# Design review: a nanobody against the glycine cleavage T-protein

The target was the T-protein (aminomethyl transferase) of the glycine cleavage system, from Coxiellaceae. Its binding site combined a largely nonpolar helical face with aromatic and aliphatic side chains from nearby strands and loops, along with some charged residues.

Target sequence: MLDYLIVFMPIYTIPLKHFTVIAINGANATTFLQGQLTCDVHKITETHGSLGACCDPKGRIIANFYIFRQKENYYFLLPKSMISFTLNHLKKYAVFSKVKLAVIDDFTTTIKPPVEIEIREIKENTWRALNIEVGLAWIYPQTTMSLIPQMINLQIWGALSFTKGCYIGQEIIARTHYLGKLKRHLYRADVISQSLPTPGDKLKNQKKQDVGMIIEVALKKNKEYKLLAVILDDGINKNVFLNQVLLKNVTAIPTKVEN

Starting nanobody: EVQLVESGGGLVQAGGSLGLSCSASGLTVPALFMGWYRQAPGKQREFVARIDVLGDANYADTVKGRFTISRDNAKNTVYLQMNSLKPEDTAVYYCSSEMVFGQIYWGQGTLVTVSS

This is the structural model for those sequences.
């Protein structure tokens, strides 16, 4: 029984080499983040973090991240490549709130998570493959401001609040949730490619029209890759190509909570 | 509500085999890891085996070569094949499901008794 109390805490799997942490602190940090982020920051405790995103006013994702807190400090876990984009966006609004933003270079020695939180080192390619399989997408510089949250299923990850007060980009995100029809969704696929596919690479139909974009890539074996991609739904009934190479096993990732 | 239900426990003679299964319901996404832990009377819960969503497995040293873990991601089900059972394997076996950035869920356990 006592061992169960210890194990109820979240366990983190963190790929230490290509992810980092931005720290956000200040007396107004909670109020500031509540207006900036898609998730409900009031639900974040020292024992319970959240996925979330920050968006532009049109609801396009600038960055997504895992958010947790320790005492008065909030921490964003995100790809290192997204530091500048995330800081530049948040700094525009941080001036009015007396909130400090800092990059934590060695967060495993600087941050003391709750006793029950385990940080696991994992190879970057393995992390990408695990994320592709569970359907968790990350924003990179090549894909920033190109997608709305529902295109990468942030709603099924608990990353979007539809019950909290106002935040930047909320109008488009809420309208898509209640009224809009989304034509682009997240898919899993395979490809055999001589060159390394990268996030942001365009997907085309046989007429060379854009039908999608690669979101995440993991190497399976010699020139064979797993992909997450956002693809136009009408386009999947036809052949989809990366650099004239046909994608295989194009499979939708579910967008609904199970009944 | 997420629920994990174990099955397959029971009484078995030393040297015998037993298969456990655990079905998870209420998950909105596949679990990152599914696994098995066990607790003998008067002892702390100990790790037995774990398998990630890609199918890569890890085992405790005490069960390597005798136990095999597998999972069916479509059914959110994990299995533990236990061979060459010893009296020391007698325990309540608990299924676990670990989410990316989420809570670990536990089953209520199934008793395995290995008699000599």
């Amino acid at each position: 029984m006592l061992d169960y109390l210890i194990v109820f805490m979240p366990i983190y799997t963190i790929p230490l080499k290509h992810f980092t942490v931005i720290a956000i602190n200040g007396a107004n940090a909670t109020t500031f983040l509540q207006g900036q982020l898609t998730c409900d920051v009031h639900k974040i405790t020292e024992t319970h973090g959240s996925l979330g995103a920050c968006c532009d006013p049109k609801g396009r994702i600038i960055a997504n991240f895992y958010i947790f807190r320790q005492k008065e400090n909030y921490y964003f876990l995100l790809p290192k490549s997204m530091i500048s984009f995330t800081l530049n966006h948040l700094k525009k609004y941080a001036v009015f709130s007396k909130v400090k933003l800092a990059v934590i270079d060695d967060f495993t020695t600087t941050i003391k998570p709750p006793v029950e939180i385990e940080i696991r080192e994992i190879k970057e390619n393995t992390w990408r493959a695990l994320n592709i399989e569970v359907g968790l997408a990350w924003i990179y510089p090549q894909t920033t401001m190109s997608l709305i949250p529902q295109m990468i299923n942030l709603q099924i990850w608990g990353a979007l609040s539809f019950t909290k007060g106002c935040y930047i980009g909320q109008e488009i995100i809420a309208r898509t949730h209640y009224l809009g029809k989304l034509k682009r969704h997240l898919y899993r696929a395979d490809v055999i490619s001589q060159s390394l596919p990268t996030p942001g690479d365009k997907l085309k139909n046989q007429k060379k029209q854009d039908v999608g974009m690669i979101i995440e890539v993991a190497l399976k074996k010699n020139k064979e890759y797993k992909l997450l991609a956002v693809i136009l739904d009408d386009g999947i009934n036809k052949n989809v190509f990366l650099n004239q190479v046909l994608l295989k096993n194009v499979t939708a990732i579910p967008t609904k909570v199970e009944n | 509500e997420v629920q994990l239900v174990e099955s397959g426990g029971g009484l078995v003679q030393a040297g015998g085999s037993l298969g456990l299964s655990c079905s998870a319901s209420g998950l909105t996404v596949p679990a990152l890891f599914m696994g098995w832990y066990r607790q003998a009377p008067g002892k702390q819960r100990e790790f037995v085996a774990r398998i990630d969503v890609l199918g890569d497995a890890n085992y405790a040293d005490t069960v390597k070569g005798r136990f095999t873990i597998s999972r069916d991601n479509a059914k959110n089900t994990v299995y533990l094949q236990m061979n060459s059972l010893k009296p020391e394997d007698t325990a309540v076996y608990y299924c676990s499901s670990e989410m990316v950035f989420g809570q670990i869920y536990w089953g209520q356990g199934t008793l395995v008794t290995v008699s000599s």

Numbering is sequential along each chain and follows no antibody scheme. Nothing here was measured: all structures and outcomes are computed predictions. Each design was made from, and compared with, the best one so far, called the baseline.

## 1. Positions 33, 52 and 54

The binder received leucine in place of Phe33 in CDR1, with lysine in place of Asp52 and isoleucine in place of Leu54 in CDR2. Phe33 had grazed target Thr13 and Arg120, Asp52 had rested on target Leu130, and Leu54 had covered target Ala129, Leu130 and Glu133.

The design ranked far worse and could not be placed reliably on the target. Reversing a charge and moving a side-chain branch beside target Leu130 may have spoiled the fit, but no substitution was isolated.

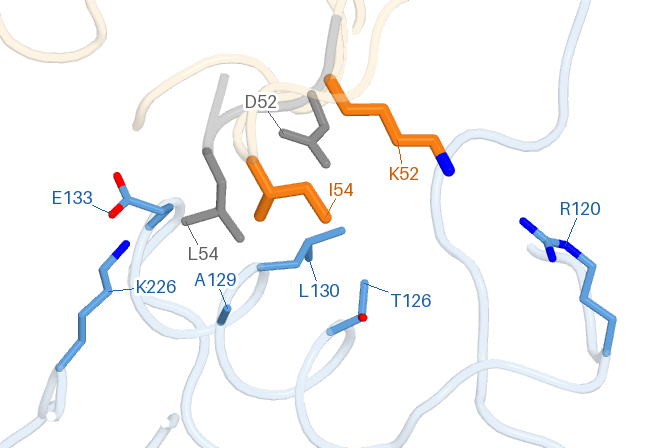
Isoleucine in place of Leu54 and lysine in place of Asp52 near target Ala129, Leu130 and Glu133, with old side chains gray, new ones orange and target residues blue. In every panel, a dashed line is a polar contact in that particular model; the text follows the consensus of the predictions, so the two can differ.

## 2. Position 102

Asparagine went in place of Gly102, a CDR3 residue in light contact with target Pro10 and Ile11.

Predicted affinity decreased. Asn102 added only a glancing contact with target Glu116, while binder Phe101 lost its packing against target Trp138. Glycine's flexibility may have helped seat the neighboring ring.

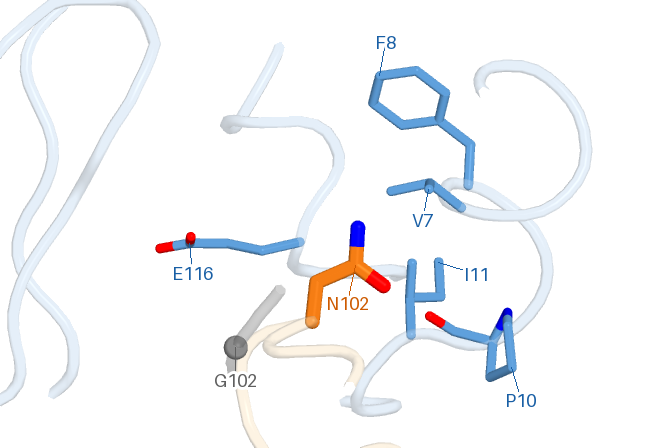
Asparagine in place of Gly102, near target Pro10, Ile11 and Glu116.

## 3. Positions 28, 31 and 100

This design put glycine in place of Thr28 and proline in place of Ala31 in CDR1, and isoleucine in place of Val100 in CDR3. Thr28 had lain against target Val257, Ala31 had no stable partner, and Val100 had just reached target Trp127, Val134, Leu136 and Trp157.

It ranked better and became the baseline. Ile100 packed against target Trp127, Leu136 and Trp157, Pro31 brushed target Val134, and Gly28 made no lasting contact. Isoleucine's extra carbon plausibly filled nonpolar space, though the CDR1 substitutions may also have contributed.

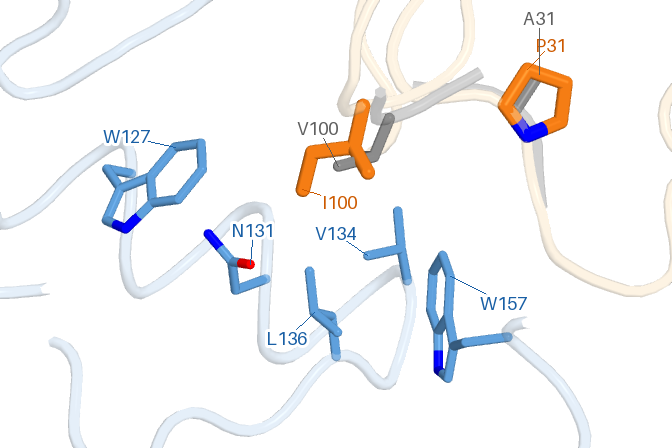
Isoleucine in place of Val100 and proline in place of Ala31, near target Trp127, Val134, Leu136 and Trp157.

## 4. Position 50

Phenylalanine was tried in place of Arg50, whose positive charge in CDR2 had sat close to that of target Arg120.

Predicted affinity was essentially unchanged, and the baseline stayed. Phe50 found no steady partner, while a shifted pose brought binder Phe33 and Glu98 against target Pro10. The like-charge pairing had apparently cost little.

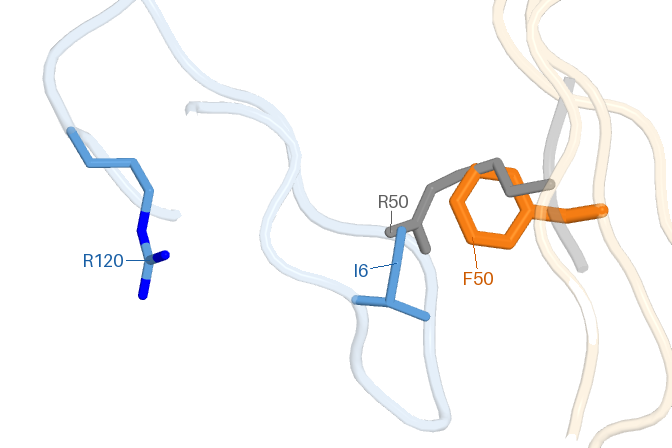
Phenylalanine in place of Arg50, with target Ile6 and Arg120.

## 5. Positions 26, 27 and 54

The binder took histidine in place of Gly26 and asparagine in place of both Leu27 and Leu54. Only Leu54 had engaged the target steadily, at Ala129, Leu130 and Glu133.

The combination was predicted to weaken binding greatly, and no dependable pose emerged. A polar amide may have suited the helical face poorly, although the CDR1 substitutions could also have been responsible.

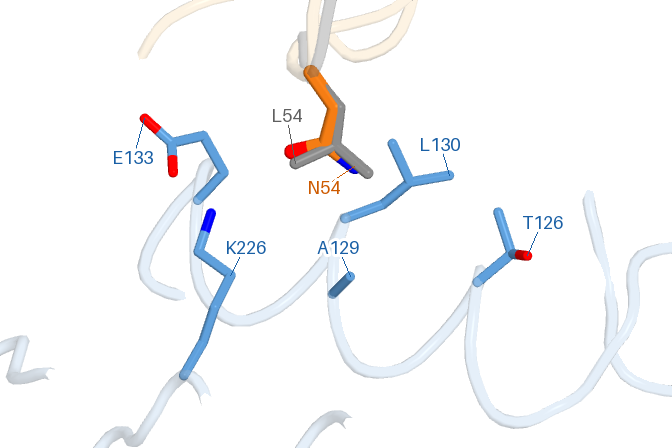
Asparagine in place of Leu54, overlaid on the earlier pose near target Ala129, Leu130 and Glu133.

## 6. Position 26

Tyrosine was introduced in place of Gly26, a CDR1 residue with no consistent target contact.

The design ranked worse. The pose moved, but Tyr26 also lacked a steady partner, so the contacts did not explain the loss. The loop may have needed a backbone shape that glycine adopts more easily.

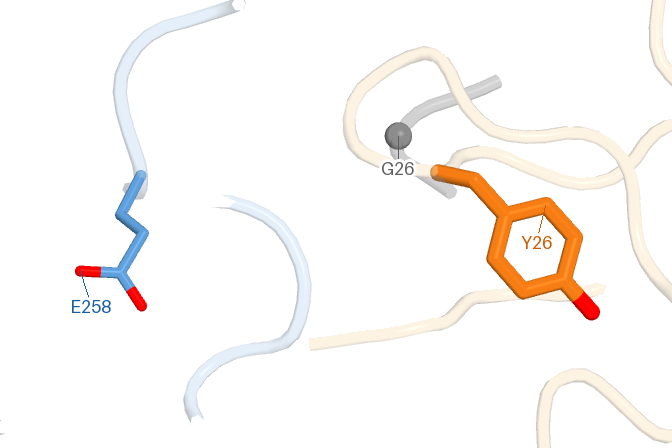
Tyrosine in place of Gly26, with target Glu258.

## 7. Position 32

Glutamate went in place of Leu32, which had packed from CDR1 against target Leu130.

Predicted affinity decreased sharply, leaving the pose uncertain. The likely cause was the cost of pulling a charged group out of water to face a nonpolar side chain.

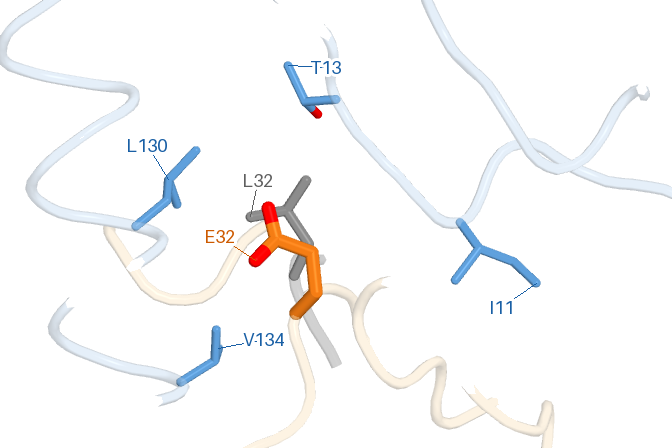
Glutamate in place of Leu32, near target Leu130 and Val134.

## 8. Positions 32, 98 and 101

This design combined phenylalanine in place of Leu32 with aspartate in place of Glu98 and threonine in place of Phe101, the latter two in CDR3. Leu32 had contacted target Leu130, and Glu98 had formed a salt bridge with target Arg120. Phe101 had nestled among target Leu51, Tyr66, Leu77, Trp127 and Trp138.

It ranked far worse, with no trustworthy placement. A small polar residue probably could not fill the ring's pocket, but the other substitutions may have shared the blame.

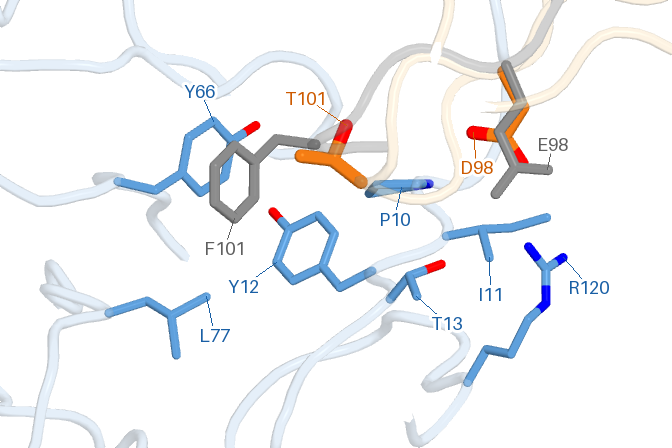
Threonine in place of Phe101 and aspartate in place of Glu98, overlaid on the earlier pose near target Tyr66, Leu77 and Arg120.

## 9. Positions 27, 30 and 50

The binder carried asparagine in place of Leu27, aspartate in place of Pro30 and valine in place of Arg50. Leu27 had lacked a stable contact, Pro30 had rested on target Val134, and Arg50 had been near target Arg120.

Binding was predicted to weaken severely, and the model settled on no reliable pose. Since design 4 tolerated losing Arg50, suspicion fell more on CDR1, particularly the charge introduced beside target Val134. None of these substitutions was tested alone.

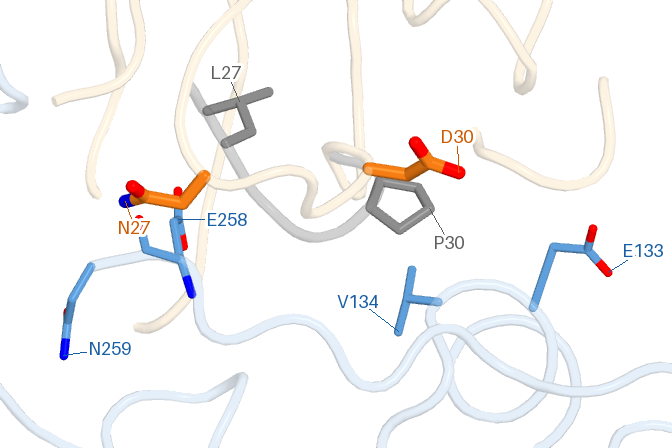
Aspartate in place of Pro30 and asparagine in place of Leu27, overlaid on the earlier pose with target Glu133, Val134 and Glu258.

## 10. Position 98

Threonine was put in place of Glu98, the binder's salt-bridge partner for target Arg120.

Predicted affinity increased, making this the new baseline. Thr98 had no steady contact itself, but the pose shifted, bringing binder Ile100 against target Val134 and binder Phe101 against target Leu136. Giving up the salt bridge may have let CDR3 settle better into the nonpolar surface.

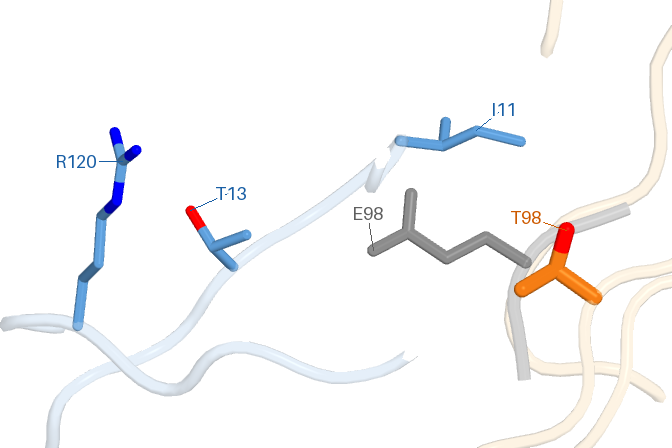
Threonine in place of Glu98, with target Ile11, Thr13 and Arg120.

## 11. Position 101

Valine went in place of binder Phe101, whose ring by then lay against target Tyr66, Leu77, Ile117, Trp127, Leu136 and Trp138.

The design ranked worse. Val101 retained only target Tyr66 and Leu77. As the pose moved, binder Leu32 gained packing on target Trp127 and Val134, binder Ile100 traded those partners for target Leu51, and binder Pro30 lost target Val134. Valine seemed too short to span the pocket.

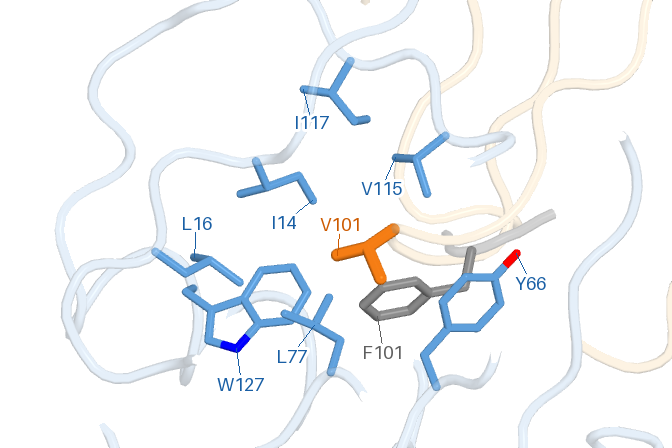
Valine in place of Phe101, near target Tyr66, Leu77, Ile117 and Trp127.

## 12. Positions 27, 28 and 101

The binder received arginine in place of Leu27, threonine in place of Gly28 and methionine in place of Phe101. Leu27 had skimmed target Val257 and Glu258, Gly28 had skimmed target Ile156, Pro254 and Val257, and Phe101 had occupied the aromatic pocket.

Predicted affinity decreased greatly. In a shifted pose, Arg27 hydrogen-bonded to the backbone of target Ile156, Thr28 met target Glu258, and Met101 contacted target Phe19, Tyr66, Leu77, Trp127 and Trp138. Binder Val29 and Leu32 took over target Val134 from binder Pro30 and Ile100, and Ile100 also lost target Trp127. Flexible methionine may have been a poor stand-in for a flat ring, though its effect was not isolated.

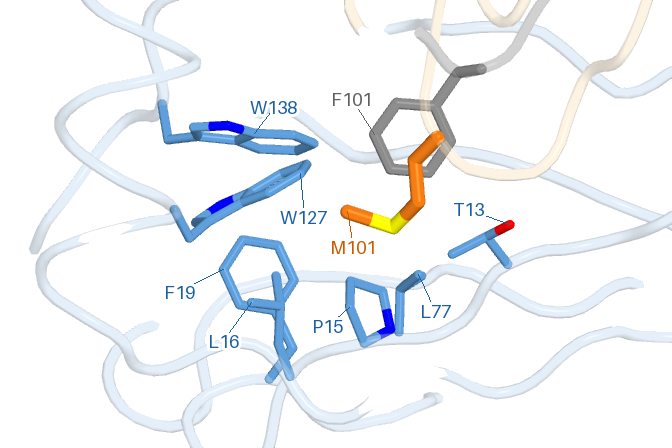
Methionine in place of Phe101, near target Phe19, Leu77, Trp127 and Trp138.

## 13. Position 101

Leucine in place of Phe101 was the sole substitution, replacing the binder ring that sat in the pocket around target Tyr66, Trp127 and Trp138.

This design ranked far worse and gave no credible pose. Together with valine, leucine suggested that nonpolar character alone was insufficient and that aromatic shape mattered. Why it fared worse than the smaller valine remained unexplained.

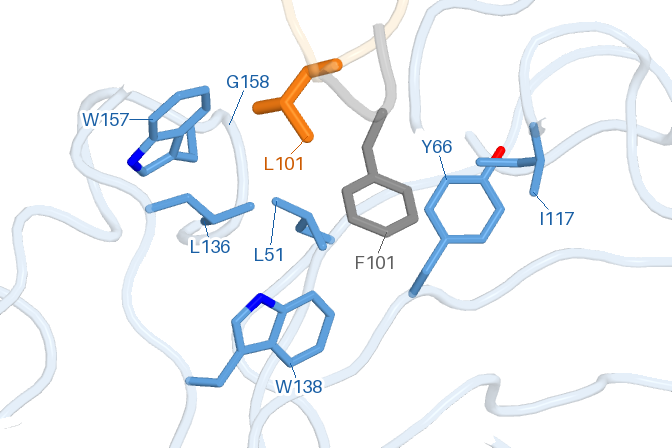
Leucine in place of Phe101, near target Tyr66, Ile117, Leu136 and Trp138.

## 14. Position 104

Threonine went in place of Ile104, a CDR3 residue in marginal contact with target Met9 and Ile11.

The substitution was predicted to strengthen binding and was kept. The pose adjusted, and Thr104 hydrogen-bonded to target Glu116 through both backbone and side chain. Threonine keeps isoleucine's branching but adds a hydroxyl, which probably suited this polar edge of the site.

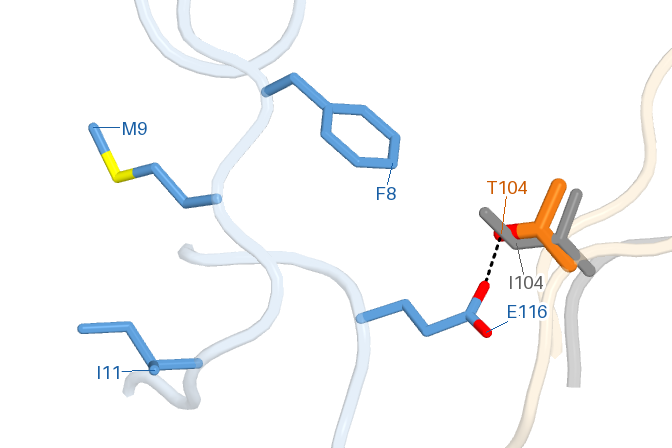
Threonine in place of Ile104, near target Met9, Ile11 and Glu116.

## The resulting nanobody

Design 14 was the best overall. It ranked far better than the start and had a confidently predicted interface. It carried Gly28, Pro31 and Ile100 from design 3, Thr98 from design 10, and Thr104.

Final sequence: EVQLVESGGGLVQAGGSLGLSCSASGLGVPPLFMGWYRQAPGKQREFVARIDVLGDANYADTVKGRFTISRDNAKNTVYLQMNSLKPEDTAVYYCSSTMIFGQTYWGQGTLVTVSS

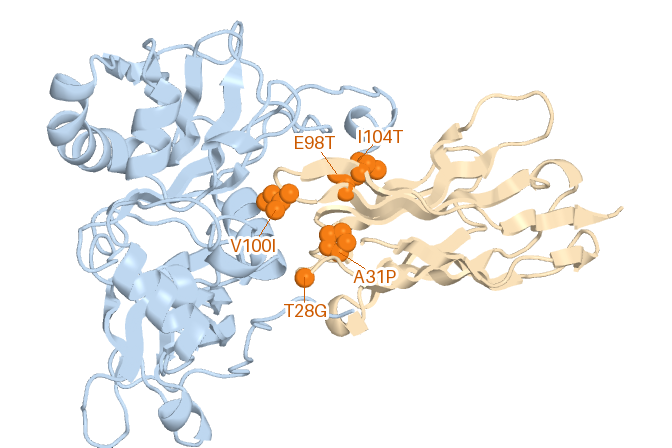
The final complex, with the target pale blue, the binder pale orange and side chains that differ from the start as orange spheres.

## What this target wants from a binder

The predictions favored a nonpolar CDR3 core. Binder Phe101 sat among target Tyr66, Leu77, Trp127, Leu136 and Trp138, and every design replacing it ranked worse. Beside it, binder Ile100 covered target Trp127, Val134, Leu136 and Trp157. Small, uncharged binder residues were favored around this core: Gly102, Thr98, which finally packed on target Ile117, and Thr104, which hydrogen-bonded to target Glu116.

The helical face around target Leu130 and Val134 was covered by binder Pro30, Leu32, Asp52, Val53 and Leu54, mostly compact nonpolar side chains. Of these, only Leu32 was tested alone. Binder Val29 added packing on target Trp157, and binder Phe33 on target Tyr4, Ile117 and Ile119.

On the binder, the predictions argued against a negative charge at 32, a nonaromatic residue at 101, and replacing glycine at 26 or 102. Close nonpolar packing appeared to matter more than managing the charges around target Arg120.